Side-chain replacements in an antibody Fv against a Thoeris anti-defense 2-like protein

The target is a Thoeris anti-defense 2-like domain-containing protein from Leptotrichiaceae, possibly a single domain of the full protein.

Target sequence: MTFSEAFTIIREDGAKAMRLPKWNNDVRVKVQNLDGTLCNTHPYLYVESRFGRVPWIPNYVELFAKEWEIV

Starting Fv: VH: EVQLVESGGGVVQPGGSLRLSCVASGFTVRNSVMNWVRQAPGKGLEWVAFVAVDPDEKYYAESVRGRFTISRDDSKNTVFLQMDSLRPEDTAIYYCAKTIDPEETRFGGYAFAHWGQGTLVTVSS VL: QSALTQPASVSGSPGQSITISCTGTSSNTIDKVAVSWYRQHPGEAPKAIIFDDSKRPSGISNRFSGSKFGNTASLTISGLQAEDEADYYCAAELSIEKYLFGGGTKVTVL

Modelled complex:
Amino acid sequence: MTFSEAFTIIREDGAKAMRLPKWNNDVRVKVQNLDGTLCNTHPYLYVESRFGRVPWIPNYVELFAKEWEIV
Amino acid sequence: EVQLVESGGGVVQPGGSLRLSCVASGFTVRNSVMNWVRQAPGKGLEWVAFVAVDPDEKYYAESVRGRFTISRDDSKNTVFLQMDSLRPEDTAIYYCAKTIDPEETRFGGYAFAHWGQGTLVTVSS
Amino acid sequence: QSALTQPASVSGSPGQSITISCTGTSSNTIDKVAVSWYRQHPGEAPKAIIFDDSKRPSGISNRFSGSKFGNTASLTISGLQAEDEADYYCAAELSIEKYLFGGGTKVTVL
Repeated sequence: MTFSEAFTIIREDGAKAMRLPKWNNDVRVKVQNLDGTLCNTHPYLYVESRFGRVPWIPNYVELFAKEWEIV
Repeated sequence: EVQLVESGGGVVQPGGSLRLSCVASGFTVRNSVMNWVRQAPGKGLEWVAFVAVDPDEKYYAESVRGRFTISRDDSKNTVFLQMDSLRPEDTAIYYCAKTIDPEETRFGGYAFAHWGQGTLVTVSS
Repeated sequence: QSALTQPASVSGSPGQSITISCTGTSSNTIDKVAVSWYRQHPGEAPKAIIFDDSKRPSGISNRFSGSKFGNTASLTISGLQAEDEADYYCAAELSIEKYLFGGGTKVTVL
């Protein structure tokens, strides 16, 4: 599916994540919604992996990919 | 310079225990994904275990699960492998290895970028 | 089987190109996961030479190239030199607790 289709799904369901098939098995993009803390005052996307959680800074190859999967 | 130095290998009987150490320099194990990989004499490579950046996230090959425990001491920049209930098939050179940093891979593979020289474990009666 | 399939040996003359294959099994396919390659000289630790199917770590000669088509990955060594004589292993992470190596290929420089 496209980025916009996948993003719509994970934006509406915080239990879900999205990933590209070529990424390492534990890598996924998730939405951080508002949680009432001063750290999370606006929604953002982050990458979760064995290296922890970091804000996702996409590139155009990723944004225009058609192979996004929901996990 | 990135260096990994393993120690603690030796000769033990089946059912025995050993604790391997891997002292790192040139980088911080706290921010790294660290692995043990073994190689039986004259044989190929076998991944054994890794510990994630979160020290409570530990993963093991099926052949060692329940017998081996990976851990680390961030204050000593050291990774450990506790090996219990040792079997003759655990005889190998044990390497400590650092997973390639995510900035270099853009999520495209977990290669082992740096390796130590290994420590020999022999399990025989 | 618990190993990716590699030929036991490959040989070539100095200056030639050689290719080492790495094929997944039916239960351990590699078409959708990244493949890495390691070189091991006798008595030494392995060294990563390819990651993410085709990328080279810093300091690795461009004589080494990687590719993957379907369930088979390939390492090509161009301009073969005596120092390339070593064992070569492919590897892939099939799941978080399953990092699988190939059986290894001994490269001989004639």

The site consists mostly of loops, spanning L20 to V27, S49 to G52 and I57 to N59, with V47 and V54 on strands and E62 on a helix. Binder residues are marked HC (heavy chain) or LC (light chain) and numbered sequentially along each chain; unmarked residues belong to the target. All structures and effects on binding are computational predictions, not measurements. Each step modifies the baseline, meaning the best design so far, and is compared with it.

Step 1. The replacements are V to E at HC position 33 and F to W at HC position 50. The valine packs against R50 and F51, the phenylalanine against R50. Together, the changes are predicted to destabilize the complex severely, and they are discarded. No reliable binding arrangement emerges, so either the added charge or the larger ring could be responsible.

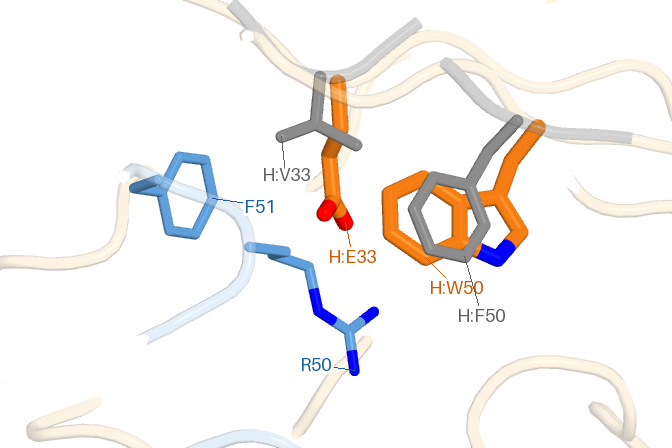
V to E at HC position 33 and F to W at HC position 50 near R50 and F51, with old side chains gray, new ones orange and target residues blue. The close-ups each come from a single predicted structure, whose polar contacts are dashed; only those that persist from model to model count as bonds in the text.

Step 2. T to M at HC position 99, which rests on F51, accompanies Y to Q at LC position 99, which has no stable contact. The modelled binder becomes neither tighter nor weaker, and the baseline stands. Methionine reaches both R50 and F51, while glutamine grazes R50. LC I96 gains packing on D26, but HC Y110 loses its hydrogen bond there, perhaps offsetting the gains.

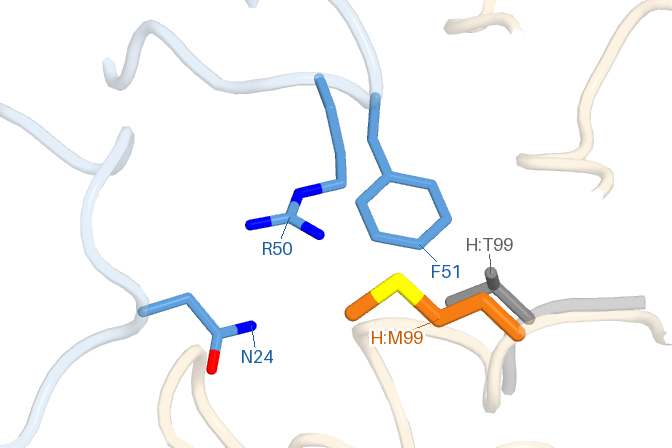
T to M at HC position 99, with N24, R50 and F51.

Step 3. T to Y at HC position 99, again on F51, is paired with K to R at LC position 55, which lacks lasting target contact. Predicted affinity improves, and both replacements enter the baseline. Tyrosine packs against R50 and F51 and hydrogen bonds to R50, while LC R55 remains uninvolved. A ring suits arginine and phenylalanine neighbours, making tyrosine the likelier contributor, though it is not tested alone.

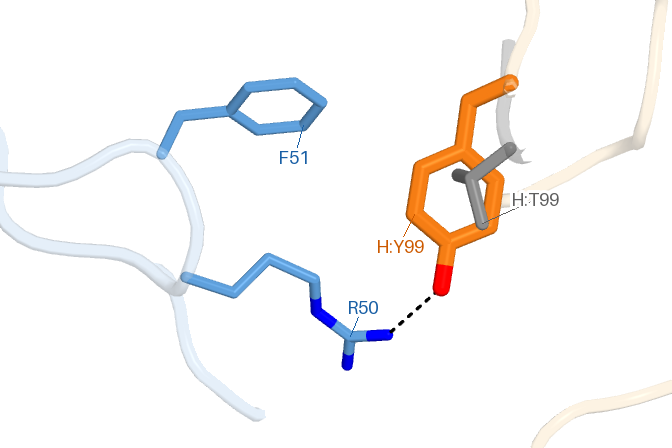
T to Y at HC position 99, with R50 and F51.

Step 4. This step makes V to L at HC position 53 and Y to L at HC position 99. The valine touches F51 and shares a backbone hydrogen bond with R50; the tyrosine engages both residues. Computed binding shows essentially no change, and neither is adopted. HC L53 preserves the valine's contacts, HC L99 retains only F51, and LC E93 gains a hydrogen bond to N25. In this combination, the tyrosine's bond to R50 appears dispensable.

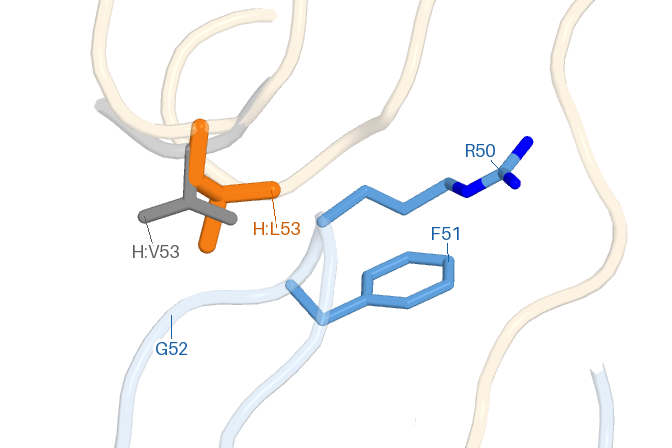
V to L at HC position 53, with R50, F51 and G52.

Step 5. L to V at LC position 94 alters a residue whose backbone hydrogen bonds to N25. The predicted grip neither tightens nor loosens, so leucine stays. Valine only brushes N25, suggesting that this bond contributes little.

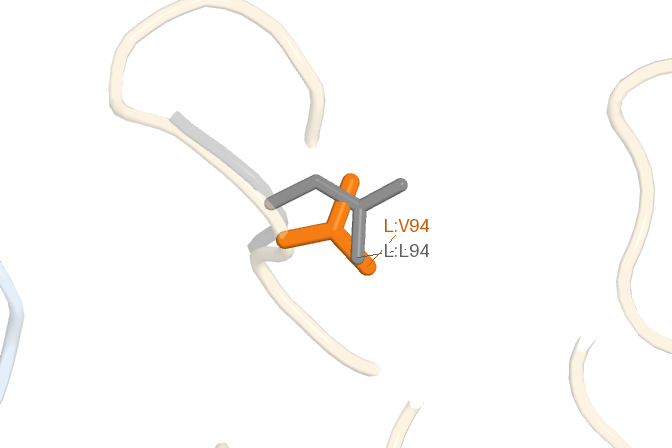
L to V at LC position 94, with no target residue near enough to be drawn.

Step 6. Y to N at HC position 110 removes a ring that lies against N24, D26, R50 and F51 and hydrogen bonds to D26. Predicted binding strength persists, and the baseline is retained. Asparagine hydrogen bonds to N24, while HC F107 and HC G109 each lose a backbone bond to that residue. New contacts may compensate: HC F107 with W56, LC E93 with N25 and LC I96 with D26.

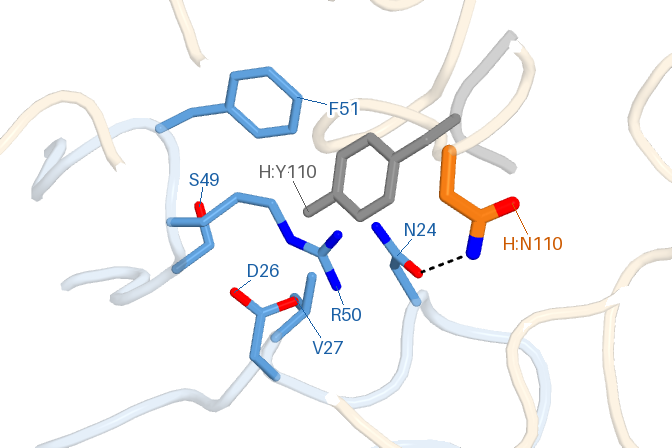
Y to N at HC position 110, with N24, D26, R50 and F51.

Step 7. Y to D at HC position 99 is combined with G to D at HC position 109. The tyrosine engages R50 and F51, and the glycine backbone bonds to N24. The modelled complex is strongly destabilized, and the pair is dropped. Both aspartates make only marginal contact with those partners. Lost packing, the cost of shielding charges from water, or a backbone shape that needs glycine could each contribute.

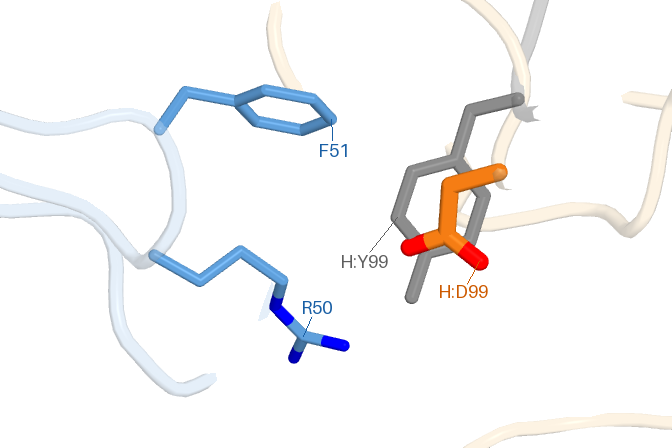
Y to D at HC position 99, with R50 and F51.

Step 8. V to L at HC position 53 returns, now with Y to E at HC position 99; both original residues contact R50 and F51. The binder is predicted to become weaker and is set aside. HC L53 again preserves its contacts, while glutamate forms a salt bridge with R50 but leaves F51. Only HC position 99 differs from step 4, so leucine is favored over glutamate there, probably because the salt bridge cannot repay the lost nonpolar packing.

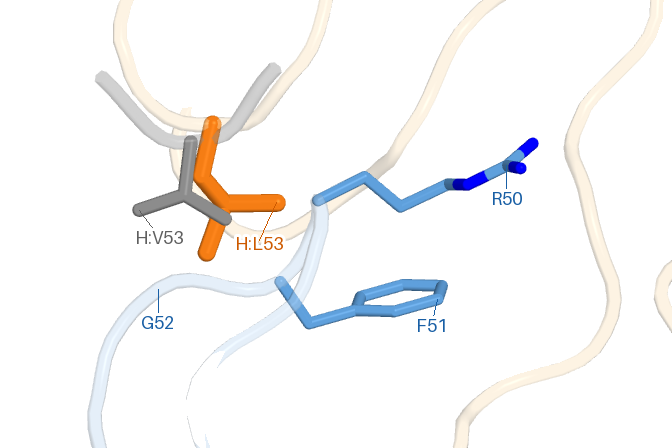
V to L at HC position 53, with R50, F51 and G52.

Step 9. F to Y at HC position 50 adds a hydroxyl to a ring lying against R50. Expected affinity is maintained, and the baseline holds. Tyrosine packs similarly and LC I96 meets D26, but the hydroxyl finds no target partner, which may explain the indifference.

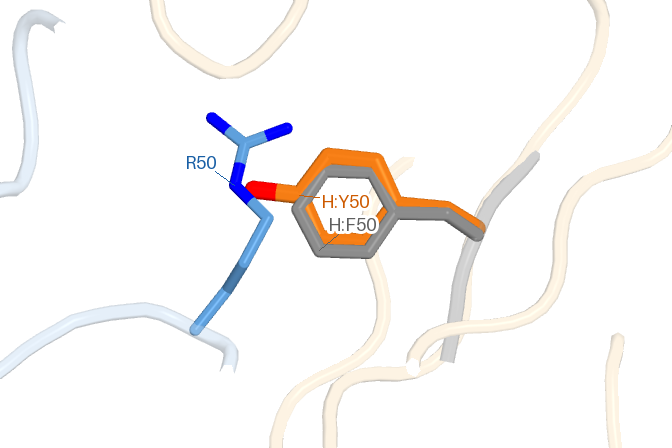
F to Y at HC position 50, with R50.

Step 10. A to G at HC position 52 joins Y to R at HC position 99. Both old residues touch R50, and the tyrosine also touches F51. Computed binding decreases sharply, and neither is kept. The model finds no dependable placement for the Fv. Repulsion between the new arginine and R50 is plausible, as is a looser loop with glycine.

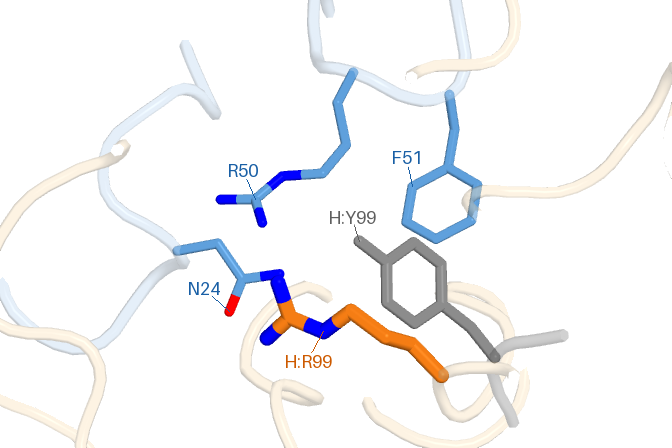
Y to R at HC position 99, with N24, R50 and F51.

Step 11. Y to R at HC position 110, which contacts N24, D26, R50 and F51, comes with V to T at LC position 33, which grazes N25. The modelled grip is about the same, leaving the baseline in place. Arginine packs on N24 and R50 and forms a salt bridge with D26, but its charge near R50 may cancel that benefit. The backbone bonds to N24 lost in step 6 are lost again, and threonine makes no stable contact.

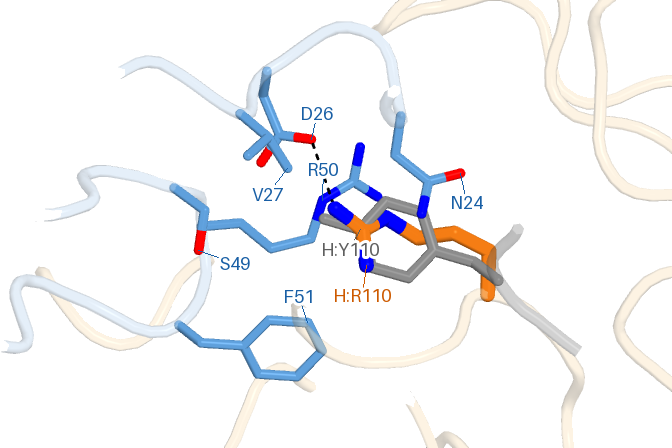
Y to R at HC position 110, with N24, D26, R50 and F51.

Step 12. The replacements are R to S at HC position 106 and E to L at LC position 93. The arginine forms a salt bridge with E62 and bonds to the I57 backbone; the glutamate pairs with R50, although close to the like-charged D26. Predicted binding strength shrinks greatly, and both are rejected. No trustworthy complex is obtained. At least one of these charged residues probably anchors the Fv, but the step cannot say which.

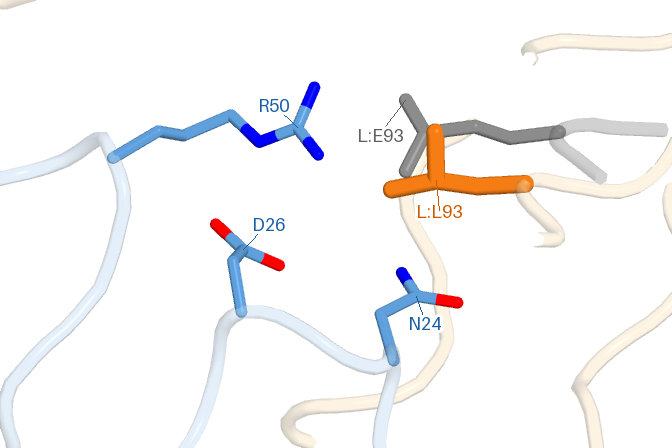
E to L at LC position 93, with N24, D26 and R50.

Step 13. G to T at HC position 108 adds a side chain where glycine just brushes N24. The predicted stability of the complex is unchanged, and threonine is not adopted. It packs on K22, while LC E93 and the HC Y110 backbone gain bonds to N24. There seems to be room here, though this small side chain brings no evident benefit.

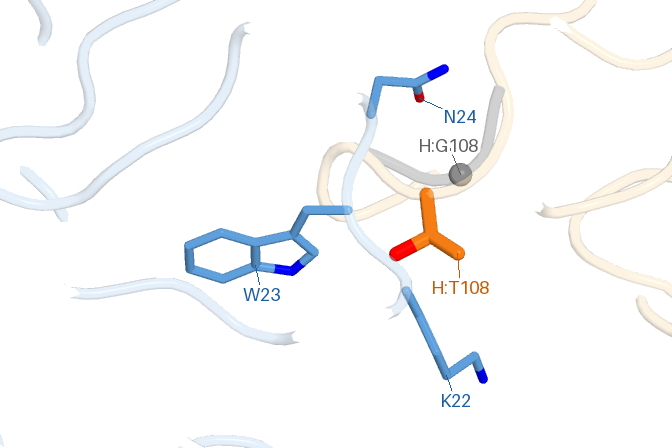
G to T at HC position 108, with K22, W23 and N24.

Step 14. M to I at HC position 34, which has no persistent target contact, is made with Y to M at HC position 99, beside R50 and F51. The result is a weaker binder in the model and is not carried forward. Methionine packs on both residues without the hydrogen bond, and isoleucine stays out of contact. Since leucine also lacks that bond in step 4, methionine's flexibility or an indirect effect of the isoleucine may matter more.

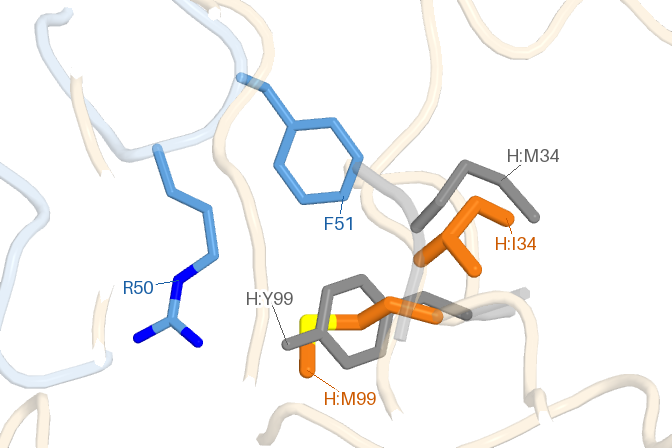
Y to M at HC position 99 and M to I at HC position 34, with R50 and F51.

Step 15. V to I at LC position 33 enlarges a residue in slight contact with N25. Predicted affinity holds level, and valine remains. Isoleucine has no lasting contact, consistent with a peripheral position.

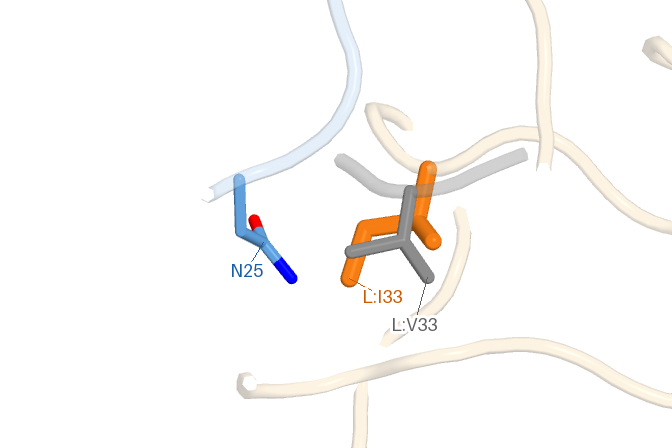
V to I at LC position 33, with N25.

Step 16. Y to L at HC position 110 replaces the ring that touches N24, D26, R50 and F51. Computed binding increases, and leucine joins the baseline. It gives up D26, hydrogen bond included, but packs on the others; LC I96 now meets D26 and LC E93 bonds to N25. A compact nonpolar group may simply fit better. Unlike asparagine and arginine, it retains F51 packing and the neighbouring backbone bonds to N24.

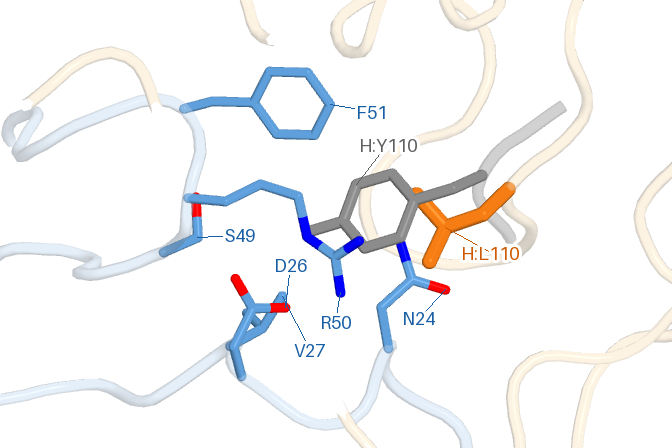
Y to L at HC position 110, with N24, D26, R50 and F51.

Step 17. G to Y at HC position 108, which scarcely reaches N24, is paired with Y to E at LC position 99, which makes no stable contact. The predicted grip tightens, and both pass into the baseline. The new tyrosine packs on K22 and W23 and hydrogen bonds to W23 and E62, while LC E99 stays out of contact. HC F107 gains F51 as HC L110 leaves R50. Tyrosine's reach beyond that of threonine is the likely explanation, although the glutamate's share is not isolated.

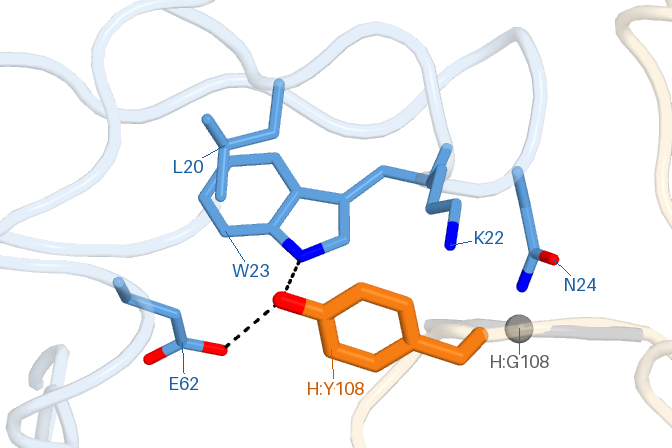
G to Y at HC position 108, with L20, K22, W23, N24 and E62.

Step 18. L to H at HC position 110, now resting on N24 and F51, accompanies S to N at LC position 95, which grazes N25. Predicted binding strength shrinks, and the baseline is kept. Histidine only skims N24 and R50, and asparagine remains marginal at N25. HC F107 loses F51, and HC Y108 loses its bond to E62. The more polar histidine may unsettle the loop, though the LC replacement could also contribute.

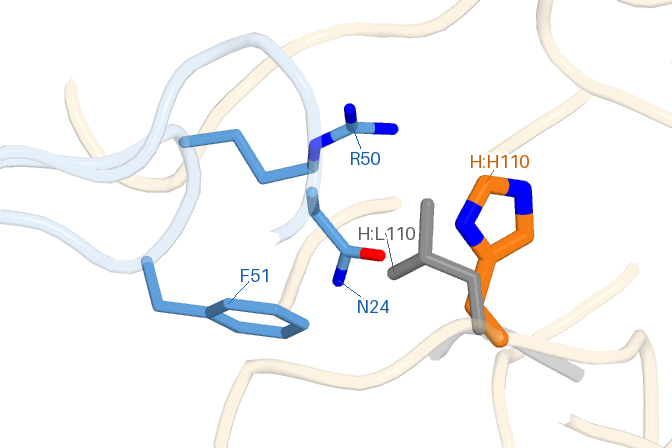
L to H at HC position 110, with N24, R50 and F51.

The best design is that of step 17, which carries HC Y99, HC Y108, HC L110, LC R55 and LC E99. Its interface is modelled with confidence, and it is predicted to bind far better than the starting Fv.

Final Fv: VH: EVQLVESGGGVVQPGGSLRLSCVASGFTVRNSVMNWVRQAPGKGLEWVAFVAVDPDEKYYAESVRGRFTISRDDSKNTVFLQMDSLRPEDTAIYYCAKYIDPEETRFYGLAFAHWGQGTLVTVSS VL: QSALTQPASVSGSPGQSITISCTGTSSNTIDKVAVSWYRQHPGEAPKAIIFDDSRRPSGISNRFSGSKFGNTASLTISGLQAEDEADYYCAAELSIEKELFGGGTKVTVL

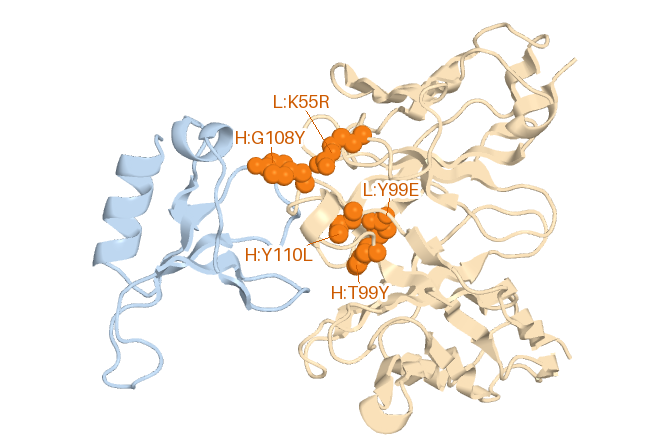
The final complex, with the target pale blue, the binder pale orange and side chains that differ from the start as orange spheres.

The predictions favor a binder that surrounds R50 and F51 with uncharged packing surfaces, supplied here by HC V33, HC F50, HC A52, HC V53, HC Y99 and HC P102. HC position 99 suits tyrosine, with leucine tolerated in one combination, and HC position 50 accepts phenylalanine or tyrosine. Leucine is preferred at HC position 110, against N24 and F51. The modelled interface also uses HC F107 against V27, V47 and F51, tyrosine at HC position 108 to reach K22, W23 and E62, and backbone bonds to N24 from HC F107 and HC G109.

The predictions also favor keeping the charge pairs of HC R106 with E62 and LC E93 with R50, although these are only tested together. They discourage charge at HC position 99 and suggest caution with the paired changes tried at HC positions 33 and 50, with glycine at HC position 52 and with aspartate at HC position 109. A new salt bridge that displaces packing on F51 brings no predicted gain in either case examined.